A nanobody against an archaeal molybdopterin synthase sulfur carrier subunit

The binder covered a patch of helix, loop and short strand on the molybdopterin synthase sulfur carrier subunit of a Thermoproteota archaeon. Acidic side chains lay along much of this surface, next to a group of aliphatic and proline residues, an exposed tryptophan and a lysine. All structures and binding outcomes described here came from prediction, and none was measured experimentally.

The target sequence was MPLVKVKLYMSFREIAGSEEISLYLPDGATVADMLEEISKELPELGRRIEKEDYILMKGGRWPKPHEKLSEGDEFALFPPVGGGSPEVL

The starting binder, a nanobody of 114 residues, was DVQLQESGGGLVQAGGSLRLSCAASGSLSDFFTVGWWRQAPGKEREFVARIVSGRTIKLADSVKGRFTISIDSAENTLALQMNRLKPEDTAVYYCFAKLYGKYWGQGTQVTVSS

This is the structural model for those sequences.
Amino acid sequence: MPLVKVKLYMSFREIAGSEEISLYLPDGATVADMLEEISKELPELGRRIEKEDYILMKGGRWPKPHEKLSEGDEFALFPPVGGGSPEVL
Amino acid sequence: DVQLQESGGGLVQAGGSLRLSCAASGSLSDFFTVGWWRQAPGKEREFVARIVSGRTIKLADSVKGRFTISIDSAENTLALQMNRLKPEDTAVYYCFAKLYGKYWGQGTQVTVSS
């Protein structure tokens, strides 16, 4: 079961009450599965994810949803910056 | 740099059907979410249907059993099949995609007359 770390920024830190979260996921789990697990663990953050009000990075790049997770993977999750994101829902 | 273009809107009588299509400049399979939202005059834009990570289909309660969402991978188009249309379905329908940020098409008008 890979252990992955998700660093949180801006208002997401306040929503989660933490600067980061750690997740164990099944072997073969994807980035999409990670986001789903975050939504289960942290419902308030999950509501932001469901509204598409987030940016997800892996290092200096944007991961794809089908990308498999590896032990020790680190992600950054933060709200869209600049205040201009369109409302969804 | 994602571009979305809707087509297939028009005027139809209540009980009729329409099929909307959305062409995308990027591979739809690489998006975290693709879907359809709509906006009726004087109302907020509302969720209609989406596909999450190319596999999980979600539909608004008001369209369940009537609308079907799908991706044609060969054509790289997102489709919305709308059956048993009601006047309440009258709106501008927007194609939506989530990759890094949120991307919207220009919209296509659907008008359902009684």

Residues are numbered sequentially along each chain, not by an antibody scheme. Each mutant was made from the best design so far, called the reference, and compared with it. The starting nanobody was the first reference.

The first mutation was Y100->F in the binder's CDR3, where the tyrosine lay against W62 of the target. Predicted affinity fell steeply, and the mutant could not be placed on the target with confidence. Phenylalanine keeps the ring and loses only the hydroxyl, which had no evident hydrogen bond to the target, so the contacts did not explain the loss.

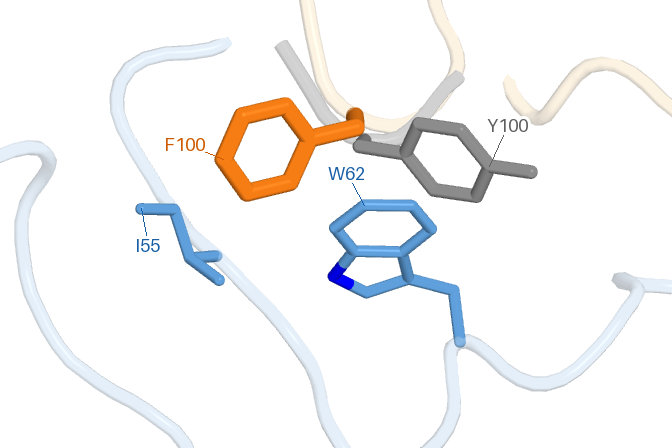
Y100->F beside target I55 and W62, with the old side chain in gray, the new one in orange and target residues in blue, as in all the close-ups. Here and below, any dashes link polar atoms that lie close in one sampled model; a bond that most other predictions lack is treated as absent in the text.

In CDR1, F32->Y altered a ring that nestled among the target's V31, L35, L56, P63, K64 and P65. The calculation was essentially indifferent, and the reference stayed. The tyrosine kept most of these neighbours, lost L56 and formed a hydrogen bond to the backbone of P63. The polar gain may have offset the lost hydrophobic contact.

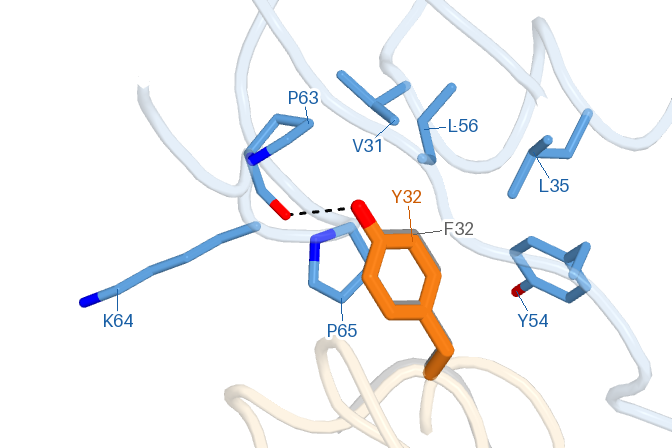
F32->Y among target V31, L35, Y54, L56, P63, K64 and P65.

K98->R changed a CDR3 lysine that rested against target E52 and Y54 and donated a hydrogen bond to the Y54 backbone. It was strongly disfavored by the calculation, which found no reliable binding mode. Since arginine retains the charge, its broader, flat guanidinium group probably could not sit where the compact amine had.

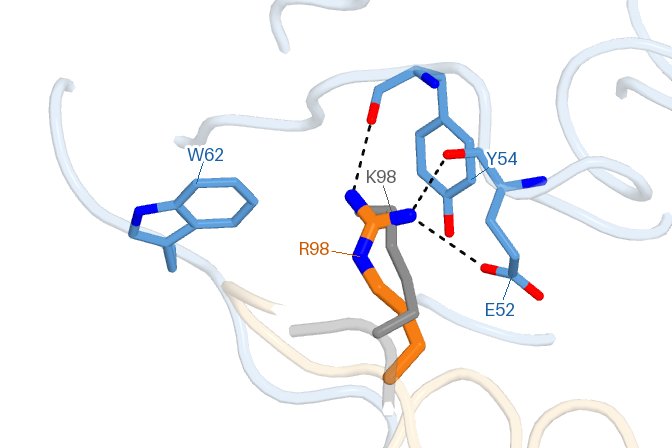
K98->R with target E52, Y54 and W62.

The binder's R55, in CDR2, formed a salt bridge with D33 on a target helix. With R55->H the modelled interface deteriorated, and the nanobody's position became uncertain. Histidine is shorter and mostly neutral, so it was presumably a poor partner for the aspartate.

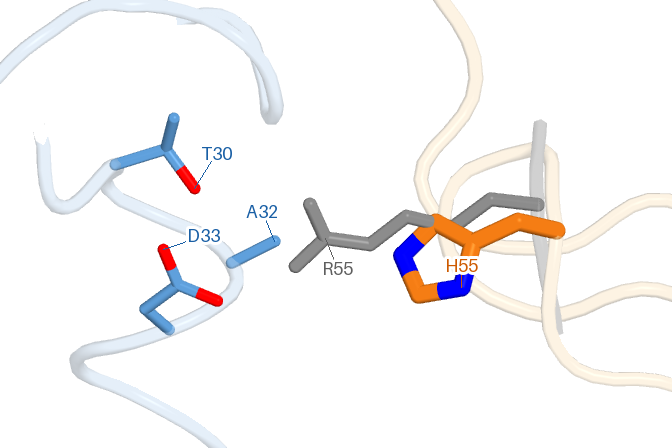
R55->H near target T30, A32 and D33.

F96->Y added a hydroxyl to a CDR3 ring that leaned on target E52. Predicted affinity hardly moved, and the mutation was not kept. The tyrosine preserved the contact and also hydrogen-bonded to E52, a reasonable pairing of donor and carboxylate that brought no net advantage in this setting.

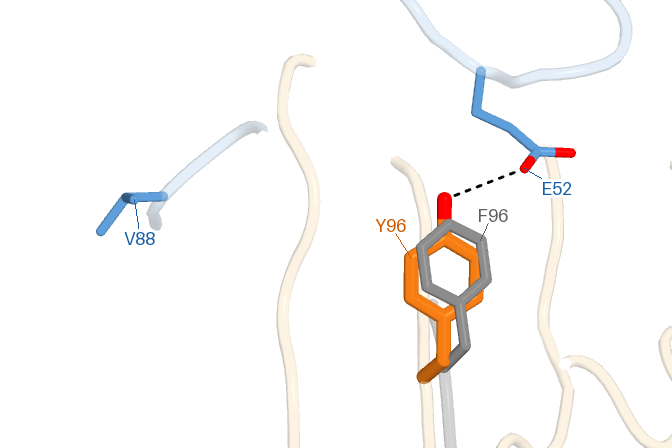
F96->Y with target E52 and V88.

Back in CDR1, D30->Y replaced an aspartate that lay alongside target K64 and formed a salt bridge with it. The predicted effect was strongly negative, with no dependable model of the complex. A bulky neutral ring cannot pair with the lysine's charge, which may account for the result.

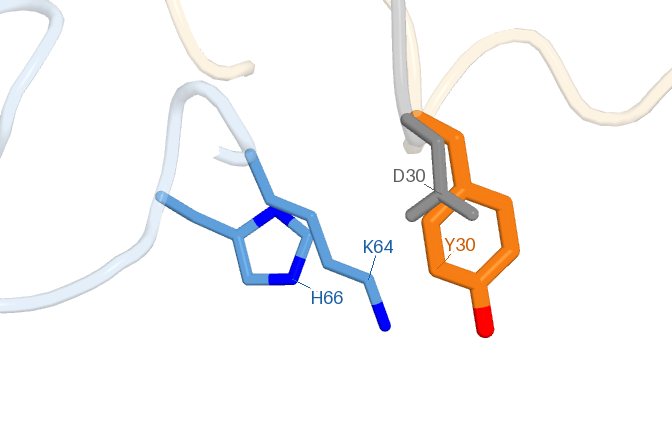
D30->Y near target K64 and H66.

F32->V put a small branched side chain in place of the binder ring that spanned the target's V31, L35, L56 and P63 to P65. The modelled interface deteriorated badly, and no convincing arrangement emerged. Valine is hydrophobic but was probably too short to reach across this pocket.

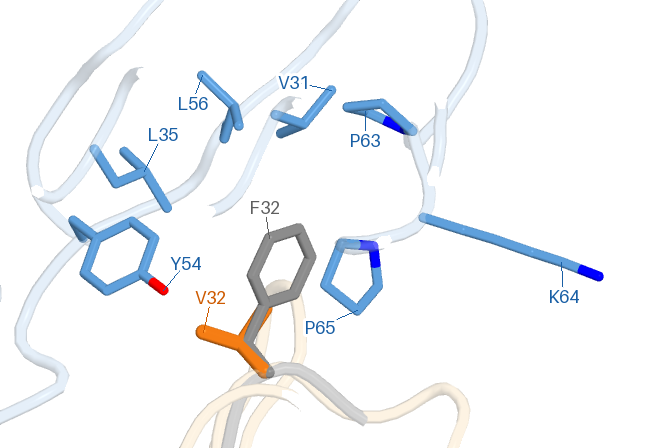
F32->V, laid onto the earlier design's pose, with target V31, L35, Y54, L56, P63, K64 and P65.

F32->I offered the same pocket a side chain one carbon larger than valine. The calculation heavily disfavored it and left the docking unresolved. Isoleucine also branches close to the backbone, and it seemed unable to supply the broad, flat surface of a ring.

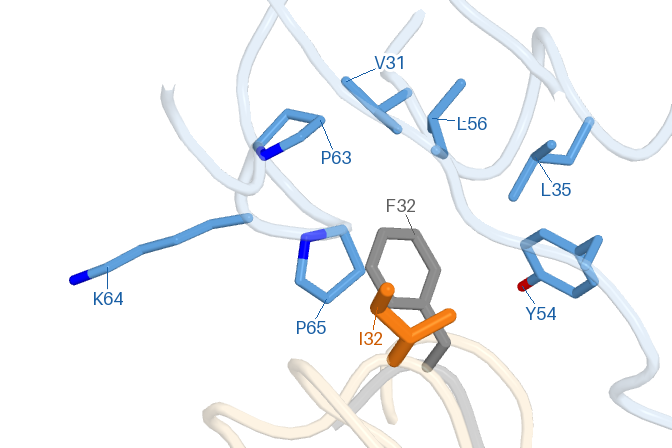
F32->I within the site formed by target V31, L35, Y54, L56, P63, K64 and P65.

The neighbouring binder residue, T33, touched target E52 and hydrogen-bonded to it. T33->R produced a large fall in predicted affinity and no trustworthy pose. A positive charge might seem suited to a glutamate, but the binder's F96, K98 and K102 already surrounded E52, and there was probably no room for so long a side chain.

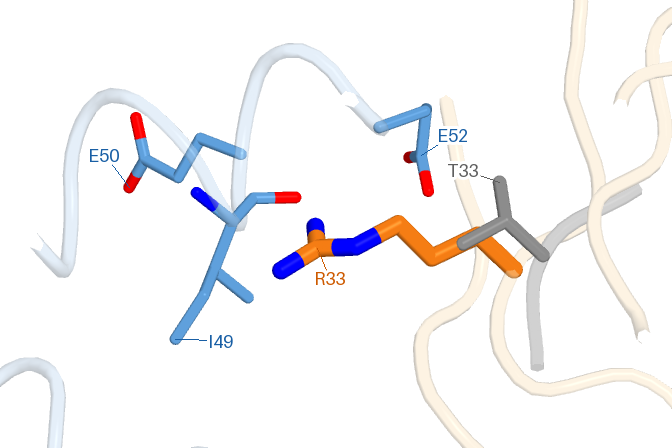
T33->R near target I49, E50 and E52.

K98->T shortened the binder side chain that ran past target E52 to the backbone of Y54. Here the predicted effect was severely negative, and the model settled on no clear orientation. Threonine has neither the charge nor the length of lysine, so it likely could not reach the backbone partner.

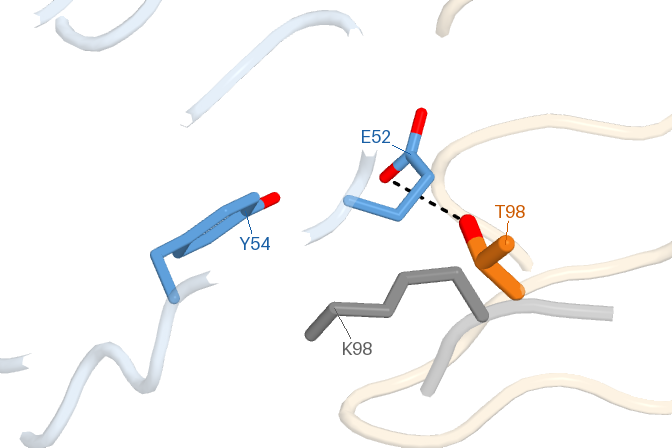
K98->T beside target E52 and Y54.

S53->R enlarged a CDR2 serine that only grazed the target's A32, P65 and H66. Predicted affinity fell, and the complex was no longer modelled with confidence. The serine had little contact to lose, so crowding by the arginine was the more plausible cause.

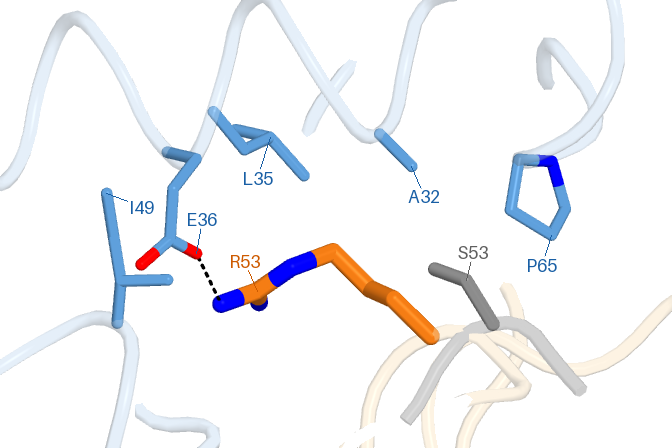
S53->R with target A32, L35, E36, I49 and P65.

Y100->D exchanged the binder ring lying on target W62 for a small acid. This mutant was disfavored, and its placement was doubtful. Aspartate offers little surface to a tryptophan, but loss of the ring could not be the whole story, because phenylalanine had fared even worse. Why tyrosine was preferred remained unclear.

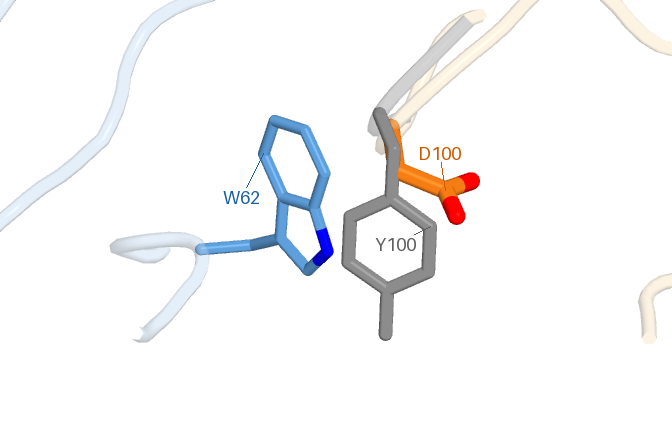
Y100->D next to target W62.

F32->L tested a side chain that branches further from the backbone, again replacing the ring between the target's V31, L35 and L56 and its P63 to P65 loop. The modelled interface deteriorated sharply, leaving no credible pose. With valine, isoleucine and leucine all disfavored and tyrosine tolerated, the pocket appeared to need aromatic size and shape as well as hydrophobicity.

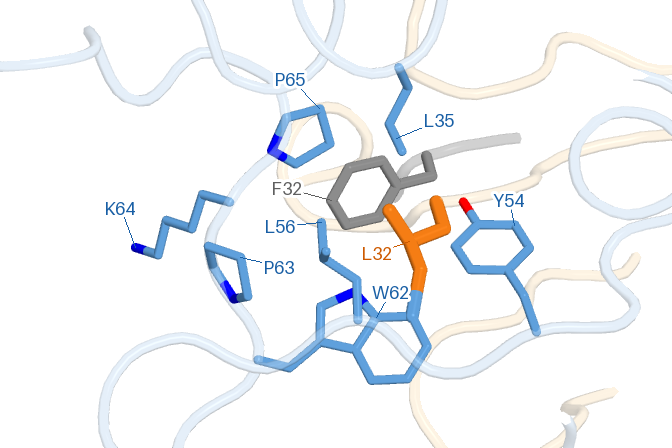
F32->L among target L35, Y54, L56, W62, P63, K64 and P65.

K102->R changed a CDR3 lysine that touched target E52 and formed a salt bridge with D53. The predicted effect was about neutral, so the lysine stayed. Arginine kept the E52 contact but gave up the salt bridge, reaching instead to S85 and P86 and hydrogen-bonding to the backbone of G84. One set of interactions seemed to have been traded for another of similar worth.

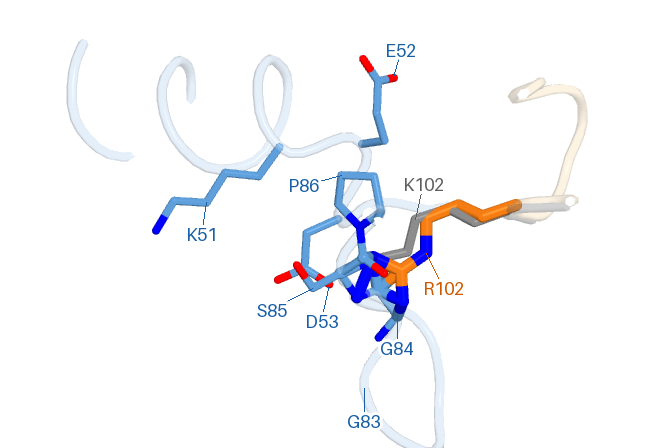
K102->R with target K51, E52, D53 and G83 to P86.

K98->H placed an imidazole where the binder's lysine had met target E52 and Y54. Predicted affinity dropped a long way, and no well-defined complex was obtained. Taken with arginine and threonine, this suggested that the site needed lysine's particular combination of reach, slimness and terminal charge.

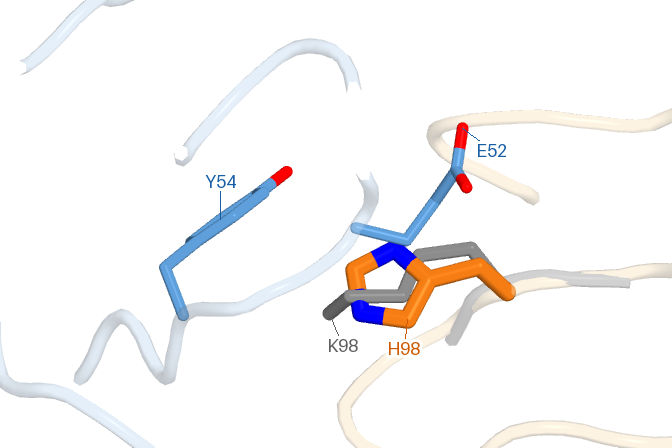
K98->H beside target E52 and Y54.

T33->S removed a methyl group from the CDR1 threonine that touched and hydrogen-bonded to target E52. The modelled interface improved, and this mutant became the reference. Serine kept the hydrogen bond without the accompanying close packing. Elsewhere, the binder's R50 gained a hydrogen bond to the backbone of target E50, and its K58 came into contact with E50. The smaller side chain may have let CDR2 settle closer to the acidic surface.

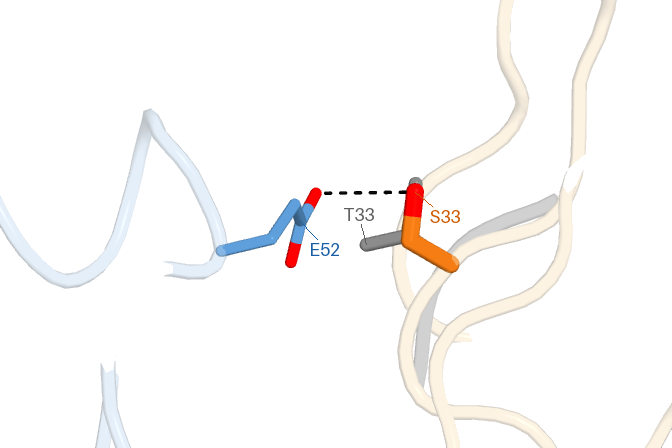
T33->S next to target E52.

F96->Y was then made on the reference carrying S33, again changing the ring that rested on target E52. It was strongly favored by the calculation and was carried forward in the new reference. The tyrosine touched E52 and hydrogen-bonded to it, just as it had in the earlier mutant, so its own contacts did not explain the different outcome. The backgrounds differed only at binder position 33, and serine there may have allowed both hydroxyls to meet the glutamate with better geometry.

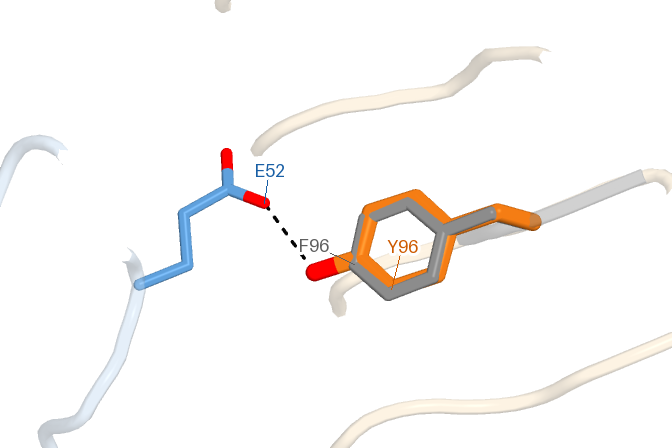
F96->Y with target E52.

R50->W replaced a CDR2 arginine that by now formed salt bridges with target E50 and E52 and a hydrogen bond to the E50 backbone. The predicted effect was large and negative, and the binding mode could not be established. A rigid, neutral indole was presumably unable to replace a flexible cation between carboxylates.

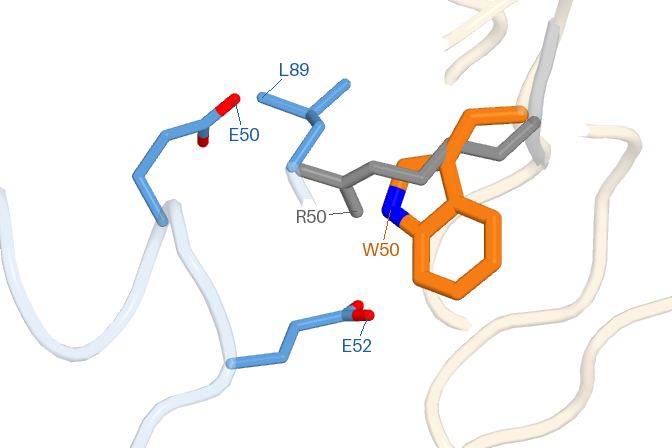
R50->W, laid onto the earlier design's pose, near target E50, E52 and L89.

The best design overall carried T33->S and F96->Y. Its predicted binding was far better than that of the starting nanobody, although confidence in the modelled interface was only moderate. Relative to the start, it also showed new salt bridges from binder R55 to target E36 and from binder K58 to target E50. New hydrogen bonds ran from the backbone of binder S29 to target H66 and from binder K102 to the backbone of target K51.

Its sequence was DVQLQESGGGLVQAGGSLRLSCAASGSLSDFFSVGWWRQAPGKEREFVARIVSGRTIKLADSVKGRFTISIDSAENTLALQMNRLKPEDTAVYYCYAKLYGKYWGQGTQVTVSS

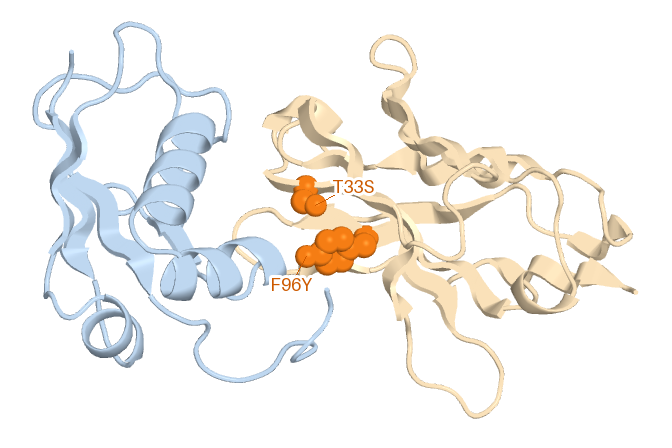
The whole final complex, with the target in pale blue, the binder in pale orange and side chains that differ from the start as orange spheres.

For this target, the predictions favored a close-fitting polar arrangement around E52, with a small hydroxyl-bearing serine at binder position 33 and, in its presence, tyrosine at 96. They favored positive side chains along the acidic surface: arginine at 50 for target E50 and E52, arginine at 55 for D33 and E36, and specifically lysine at 98 for E52 and the Y54 backbone. Position 102 accepted lysine or arginine. On the other side of the site, they favored phenylalanine or tyrosine at 32 in the pocket by target V31, L35 and P63 to P65, aspartate at 30 opposite K64, and tyrosine at 100 against W62.

The changes to avoid, by the same predictions, were aliphatic residues at binder position 32, neutral replacements for the charges at 30, 50, 55 and 98, and arginine at the small positions 33 and 53. Even the conservative K98->R and Y100->F were heavily disfavored, so charge or aromatic character helped in the models only when the particular side chain suited its place.